# Substitutions in an antibody Fv against a UPF0033 protein

The target is a UPF0033 domain-containing protein from Pseudomonadota.

Target sequence: MSDNEQDISVIGSSCPVPLIKLSQAVAEMAQGETLTITGDDPIFEVGVRDFCEANGHEILDVKVHAGGRIEIHIKV

Starting Fv, with heavy (HC) and light (LC) chains each numbered sequentially: VH: DVQLQESGPSLVKPSQTLSLTCSVTGDSITSRGWSWIRKFPGNRLEYMGYVDFSGETNYNPSLKSRISITRDTSKNQYYLDLNSVTTEDTATYYCANGNLDYWGQGTLVTVSA VL: DIVLTQSPATLSVTPGNSVSLSCRASQSVNKDLHWYQQKSHESPRLLIKAASTLHSGIPSRFSGSGSGTDFTLSINSVETEDFGMYFCQQDHVITATFGGGTKLEIK

In silico complex, binder last:
């Protein structure tokens, strides 16, 4: 049974680090696999949405947590 | 390293506004969000509210009508105003970042006639 | 609001023994549960992030487990500097809350 879900935290990191880490993680993933990335950078959500749109990845869910933490679930 | 320091009065009379300042060094207050927390006598912690990078706020509903969190980006400071205080607002007040991994040292505010 | 109930309220332990502290949430917080230590006259110190992730600089004798509603902080071989207050905190929903705390004291 394959467990392909990754969970990445970039809390405390500012642009461009969140997207660099997302790009590195996605590069090691097969199509259809999922990951969760969590961050608190001011442009984190916009940046991830732009990355997914540009690369054909699907955003499955976005959760807003206390303290500005945003959690995004992505299908590659 | 990020450092936070609370400042303000240690004694406030009932019905007045409690006003505190948090000074942030080692990071710009526009790069992240910032919180206020208080600890009552008896060791109960309460999350009071949060201001995000754009200046938008989210307040604990229990304080919503009395609390205001603002900031001055040119001074790298953010502020707590708590209106109409009572003796039940006596607490140690902390500023902290949004993730609550950096905290100020805390300042005790006593509300007493 | 999500209520976090910590037990026991006070835990007496002889240094060198191991302990577990409990935090129960009134509804699921998934893994969005964090543990803090607060000693007298100090600010809270983050110990465990996201139920089980040891924060940088925290001794490995601290560990966390759980998800959903039931969470445990474990301290293996308690040292004298570990005595103080321990709080759980959730940030799952937009209004964060803290547990009532457990006092760890010398037996």
């Amino acid at each position: 049974m394959s467990d392909n879900e990754q969970d990445i935290s970039v809390i405390g990191s500012s642009c461009p680090v969140p997207l660099i880490k997302l790009s590195q993680a996605v590069a090691e993933m097969a199509q259809g696999e999922t990951l969760t990335i969590t961050g608190d950078d001011p442009i984190f959500e916009v940046g991830v949405r732009d990355f997914c749109e540009a690369n054909g990845h699907e955003i499955l869910d976005v959760k807003v947590h206390a303290g500005g933490r945003i959690e995004i679930h992505i299908k590659v | 390293d990020v450092q936070l320091q609370e400042s303000g009065p240690s004694l406030v009379k009932p019905s007045q506004t409690l006003s505190l300042t948090c000074s942030v060094t080692g990071d710009s207050i526009t790069s992240r969000g910032w919180s206020w927390i208080r600890k009552f006598p008896g060791n109960r912690l309460e999350y009071m509210g949060y201001v995000d990078f754009s200046g938008e706020t989210n307040y604990n509903p229990s304080l919503k009508s009395r609390i205001s969190i603002t900031r001055d980006t040119s001074k790298n400071q953010y502020y707590l105003d708590l209106n109409s205080v009572t003796t039940e607002d006596t607490a140690t007040y902390y500023c902290a970042n949004g993730n609550l991994d950096y905290w100020g040292q805390g300042t005790l505010v006593t509300v007493s006639a | 609001d999500i209520v976090l109930t910590q037990s026991p309220a006070t835990l007496s332990v002889t240094p060198g023994n191991s302990v577990s502290l409990s935090c129960r949430a009134s509804q699921s917080v998934n893994k969005d549960l964090h543990w803090y230590q607060q000693k007298s006259h100090e600010s809270p110190r983050l110990l465990i992030k996201a139920a089980s992730t040891l924060h940088s600089g925290i001794p490995s004798r601290f560990s966390g487990s759980g998800s959903g509603t039931d969470f445990t902080l474990s301290i293996n071989s308690v040292e004298t500097e570990d005595f103080g207050m321990y709080f759980c905190q959730q940030d799952h929903v937009i209004t964060a809350t803290f547990g009532g705390g457990t006092k760890l004291e010398i037996k």

All structures and outcomes here are computed predictions, and none has been tested by experiment.

## HC D101Y / LC V93G

These substitutions lie in CDR-H3 and CDR-L3. The starting Fv cannot be placed reliably on the target, so the old residues have no assignable contacts. The predicted effect is positive, and this mutant becomes the current lead. HC Y101 rests against target I11, and LC G93 forms a backbone-to-backbone hydrogen bond with target A66. A ring probably suits isoleucine better than a carboxylate does, and glycine may let the loop approach closely, but either could be responsible.

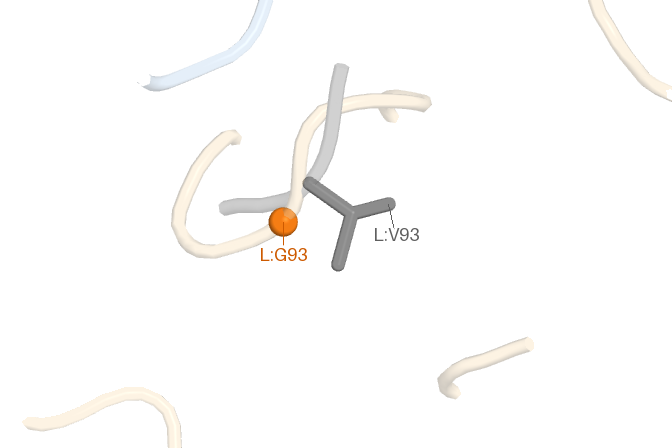
LC V93G, with no target residue near enough to draw; close-ups show old side chains in gray, new ones in orange and target residues in blue. Only one of the repeated predictions is pictured each time, with dashes for its possible hydrogen bonds; some don't hold up in repeat predictions, and the text doesn't count them.

## HC G33D / LC H92S

HC G33 in CDR-H1 grazes target G67, while the backbone of LC H92 hydrogen-bonds to target H65. The predicted effect is strongly negative, leaving no dependable binding mode. One possible cause is burial of the aspartate's charge against the target's glycine turn.

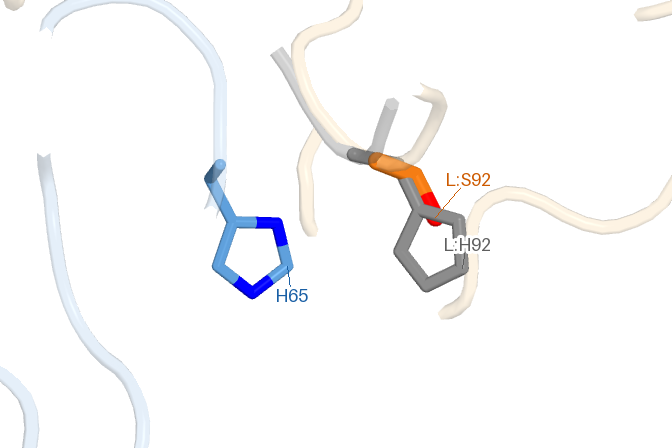
LC H92S laid onto the lead's pose, beside target H65.

## HC G33F / HC N99A

HC G33 only brushes the target, and HC N99 in CDR-H3 lies against target I11. With a positive predicted effect, the pair is carried forward. HC F33 covers target G67 and G68, and HC A99 keeps the I11 contact. Glycines expose flat backbone, which plausibly suits an aromatic ring. Elsewhere, HC R32, HC F53 and LC D32 gain packing against target S13, D41 and H65, respectively, while some contacts disappear, including a hydrogen bond from HC Y47 to target G67.

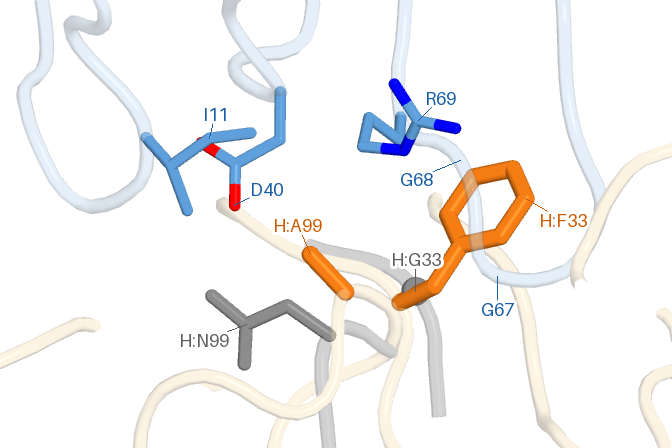
HC G33F / HC N99A with target I11, D40, G67, G68 and R69.

## HC Y101S / LC D91L

HC Y101 contacts target I11. LC D91 in CDR-L3 forms a salt bridge with target R69 and meets target H65 through packing and a backbone hydrogen bond. Replacing both has a large negative predicted effect, and the Fv no longer docks convincingly. Serine probably covers I11 poorly, and leucine cannot balance the arginine's charge.

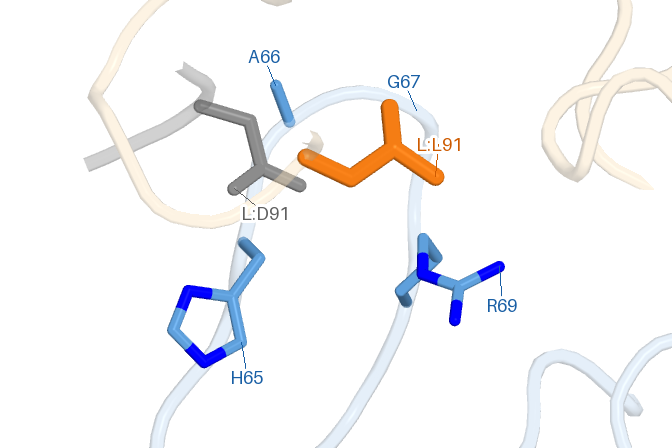
LC D91L with target H65, A66, G67 and R69.

## LC D32V / LC D91N

Both aspartates touch target H65 and pair with target R69; LC D32, in CDR-L1, also sits near the like charge of target E71. The predicted effect is sharply negative. No reliable complex emerges, plausibly because R69 loses both acidic partners at once.

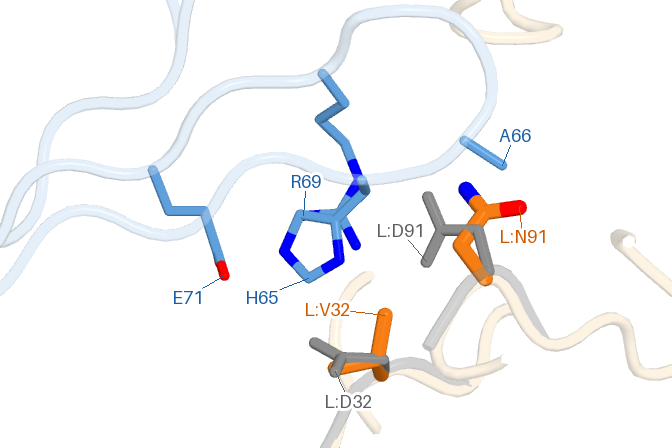
LC D32V / LC D91N laid onto the lead's pose, with target H65, A66, R69 and E71.

## HC F33H / LC D91Q

This mutant alters the ring over target G67 and G68 and an acid paired with target R69. Its predicted effect is strongly negative, and its position on the target is uncertain. The more polar histidine may fit the turn less well, and glutamine offers no charge.

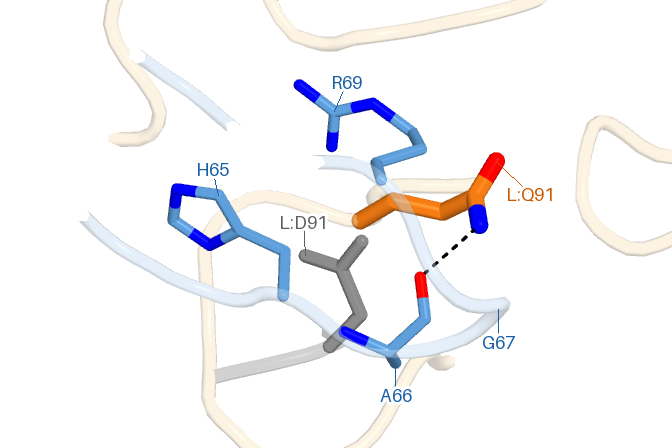
LC D91Q with target H65, A66, G67 and R69.

## HC R32K / LC D91L

HC R32 in CDR-H1 hydrogen-bonds to target S14 and the backbone of G12 and S13, and forms a salt bridge with target D40. LC D91 pairs with target R69. A large negative effect is predicted, with no trustworthy pose. Lysine keeps the charge but lacks arginine's spread of hydrogen-bond donors. However, LC D91L also appeared in an earlier poor mutant and might explain the loss alone.

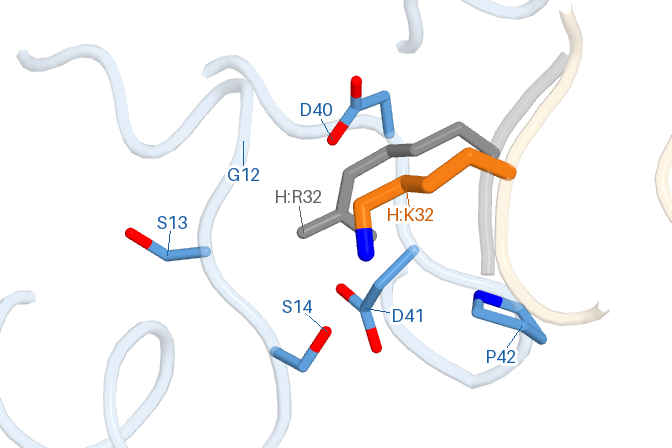
HC R32K laid onto the lead's pose, with target G12, S13, S14 and D40.

## HC A99I / HC Y101V

Both CDR-H3 residues lean on target I11. Here the predicted effect is negative, so the current lead stands. HC I99 meets target R69 instead, HC V101 makes no lasting contact, and HC R32 loses its bonds to the target's G12 and S13 backbone. New hydrogen bonds from CDR-L3 apparently do not compensate.

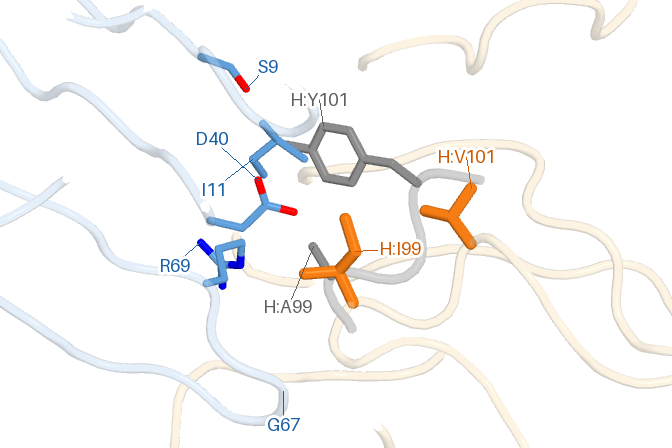
HC A99I / HC Y101V with target S9, I11, D40, G67 and R69.

## LC D32T / LC K49Q

LC D32 engages target H65 and R69, while framework residue LC K49 skims target S9. The predicted effect is roughly neutral, and the pair is not adopted. LC T32 still touches H65 but has no salt bridge, and LC Q49 reaches target I11. CDR-H3 gains contacts as HC R32 loses some. Added packing and relief of repulsion from target E71 may offset the losses.

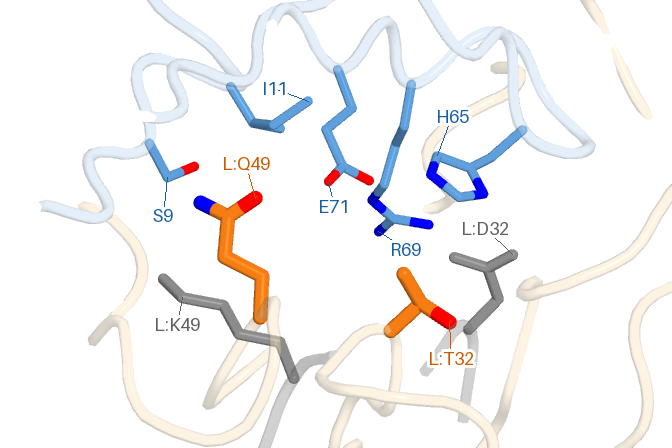
LC D32T / LC K49Q with target S9, I11, H65, R69 and E71.

## HC Y50R / LC D32N

HC Y50 in CDR-H2 lies over target A66 and G67, and LC D32 pairs with target R69. The predicted effect proves strongly negative, with no settled binding mode. Since the previous mutant tolerates an uncharged LC position 32, suspicion falls on HC R50, which puts a charge where a ring covered the turn.

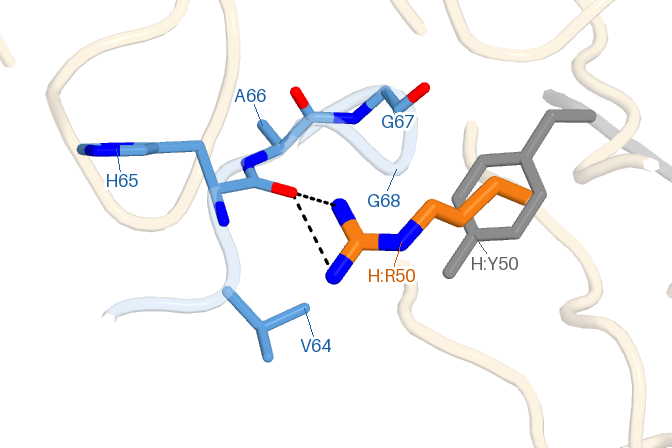
HC Y50R with target V64 through G68.

## HC F33L / HC A99K / LC K49E

HC F33 covers target G67 and G68, HC A99 touches target I11, and LC K49 just reaches target S9. Together the substitutions have a large negative predicted effect, and placement becomes unreliable. Leucine lacks a flat face, and HC K99 may be repelled by target R69, though the causes cannot be separated.

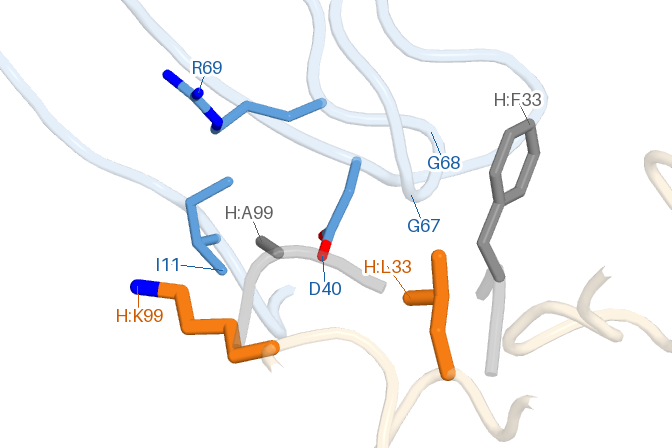
HC F33L / HC A99K with target I11, D40, G67, G68 and R69.

## LC H92D / LC A96M

In CDR-L3, H92 and A96 make only glancing contact with target H65 and A66, respectively. The predicted effect is positive, and both substitutions join the current lead. LC M96 now packs against A66, whereas LC D92 has no consistent partner. Target H65 gains a hydrogen bond from LC D32 and loses one from the LC D91 backbone. The longer methionine plausibly fills a gap, although the added acid may also help.

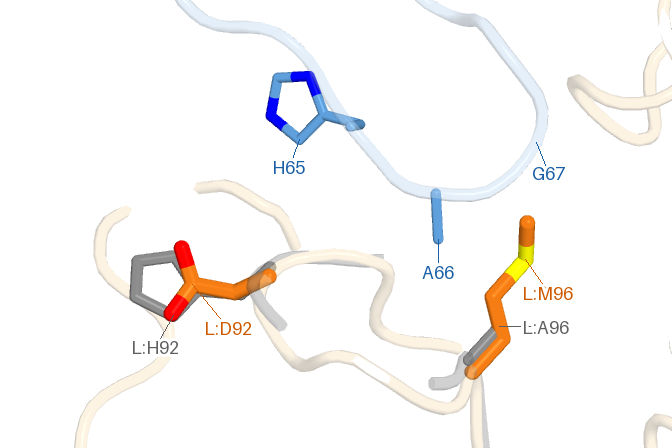
LC H92D / LC A96M with target H65, A66 and G67.

## HC Y101M / LC G93M

HC Y101 rests on target I11, and LC G93 now only grazes target A66. The effect is predicted to be negative. HC M101 retains the I11 contact, LC M93 brushes target V64 through A66, and HC Y50 loses its packing on A66. The ring may fit I11 better, or bulk at LC position 93 may disturb the fit around the turn.

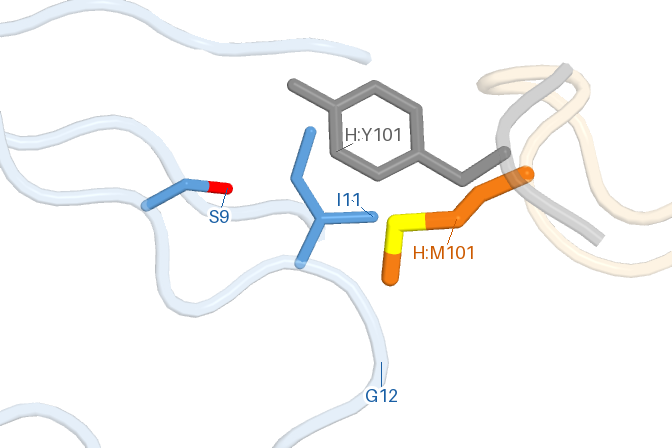
HC Y101M with target S9, I11 and G12.

## HC S31N / HC Y101L

HC S31 in CDR-H1 lightly touches target S14 and D40 through P42, while HC Y101 contacts target I11. This pair has a strongly negative predicted effect. Yet both new residues keep the old contacts, and HC R32 merely loses packing against target S13. The contacts do not explain so large a drop.

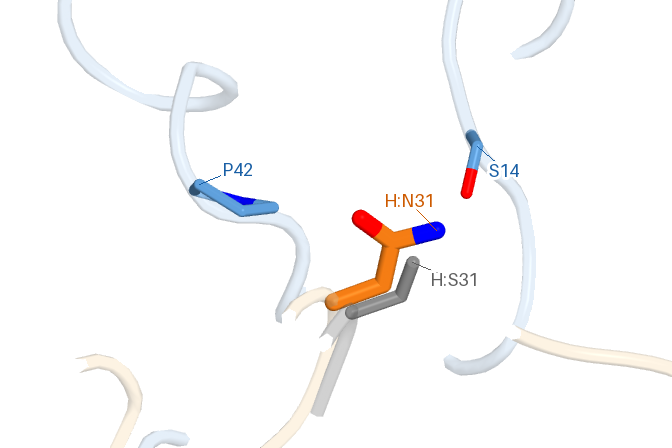
HC S31N with target S14 and P42.

## HC F33K / LC D91E

HC F33 lies across the target's glycine turn, and LC D91 engages target H65 and R69. Again the predicted effect is large and negative, and no credible pose remains. Lysine may be poorly accommodated on the turn, and glutamate, though still acidic, may be too long.

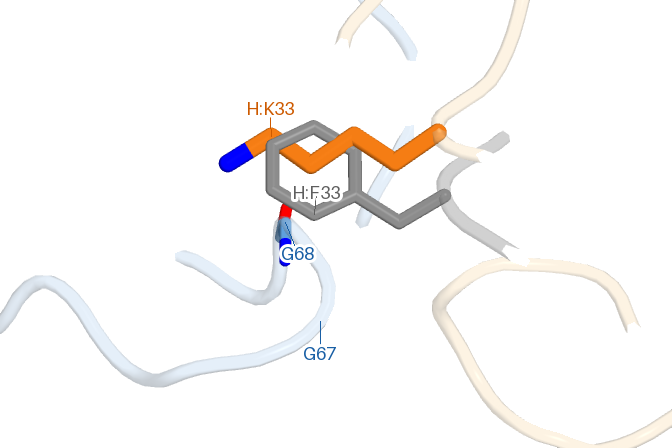
HC F33K with target G67 and G68.

## LC N30S / LC H55D / LC T95V

These residues lie in CDR-L1, CDR-L2 and CDR-L3, and none contacts the target consistently. The predicted effect is positive, and all three substitutions are kept. LC S30 grazes target K63, the other two still lack steady contacts, and HC A99 gains packing against target R69. The benefit may be indirect, through loop shape or overall charge, since the contacts explain little.

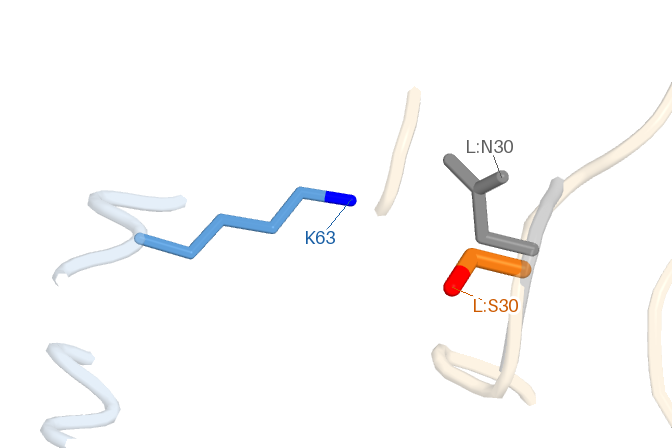
LC N30S with target K63.

## What the target favors

The best design overall carries HC G33F / HC N99A / HC D101Y and LC N30S / LC H55D / LC H92D / LC V93G / LC T95V / LC A96M. It is predicted to be far better than the start, with moderate confidence in its interface.

Final sequence: VH: DVQLQESGPSLVKPSQTLSLTCSVTGDSITSRFWSWIRKFPGNRLEYMGYVDFSGETNYNPSLKSRISITRDTSKNQYYLDLNSVTTEDTATYYCANGALYYWGQGTLVTVSA VL: DIVLTQSPATLSVTPGNSVSLSCRASQSVSKDLHWYQQKSHESPRLLIKAASTLDSGIPSRFSGSGSGTDFTLSINSVETEDFGMYFCQQDDGIVMTFGGGTKLEIK

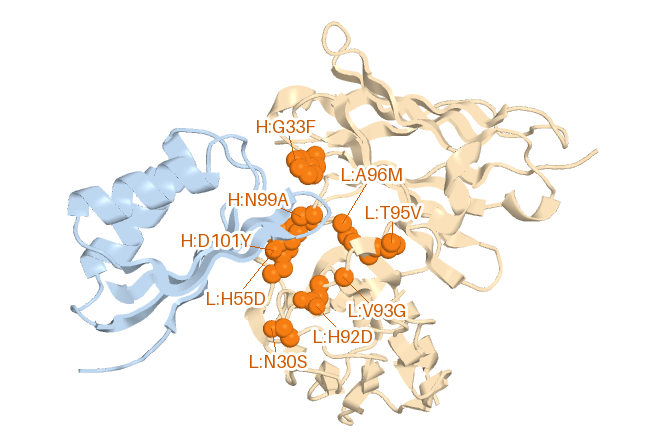
The final complex, with the target pale blue, the binder pale orange and side chains that differ from the start as orange spheres.

The predictions favor aromatic and nonpolar cover for the target's A66–G68 turn, supplied by HC F33, HC Y50 and LC M96, with glycine nearby at LC position 93. Target I11 and R69 suit a small HC A99 beside an aromatic HC Y101. HC R32 links the target's G12–S14 loop with D40, while HC F53 covers target D41 and P42.

The target's basic residues favor acidic light-chain partners. In the final model, LC D91 and D32 pair with target R69, and LC D32 and D92 with target K63. The charge at LC position 32 appears dispensable in at least one combination, whereas every mutant that replaces LC D91 fares far worse.

The predictions argue against replacing that aspartate, placing charges at HC positions 33 or 50, enlarging HC A99 or removing the ring of HC Y101. Because every mutant combines substitutions, each of these preferences remains an inference.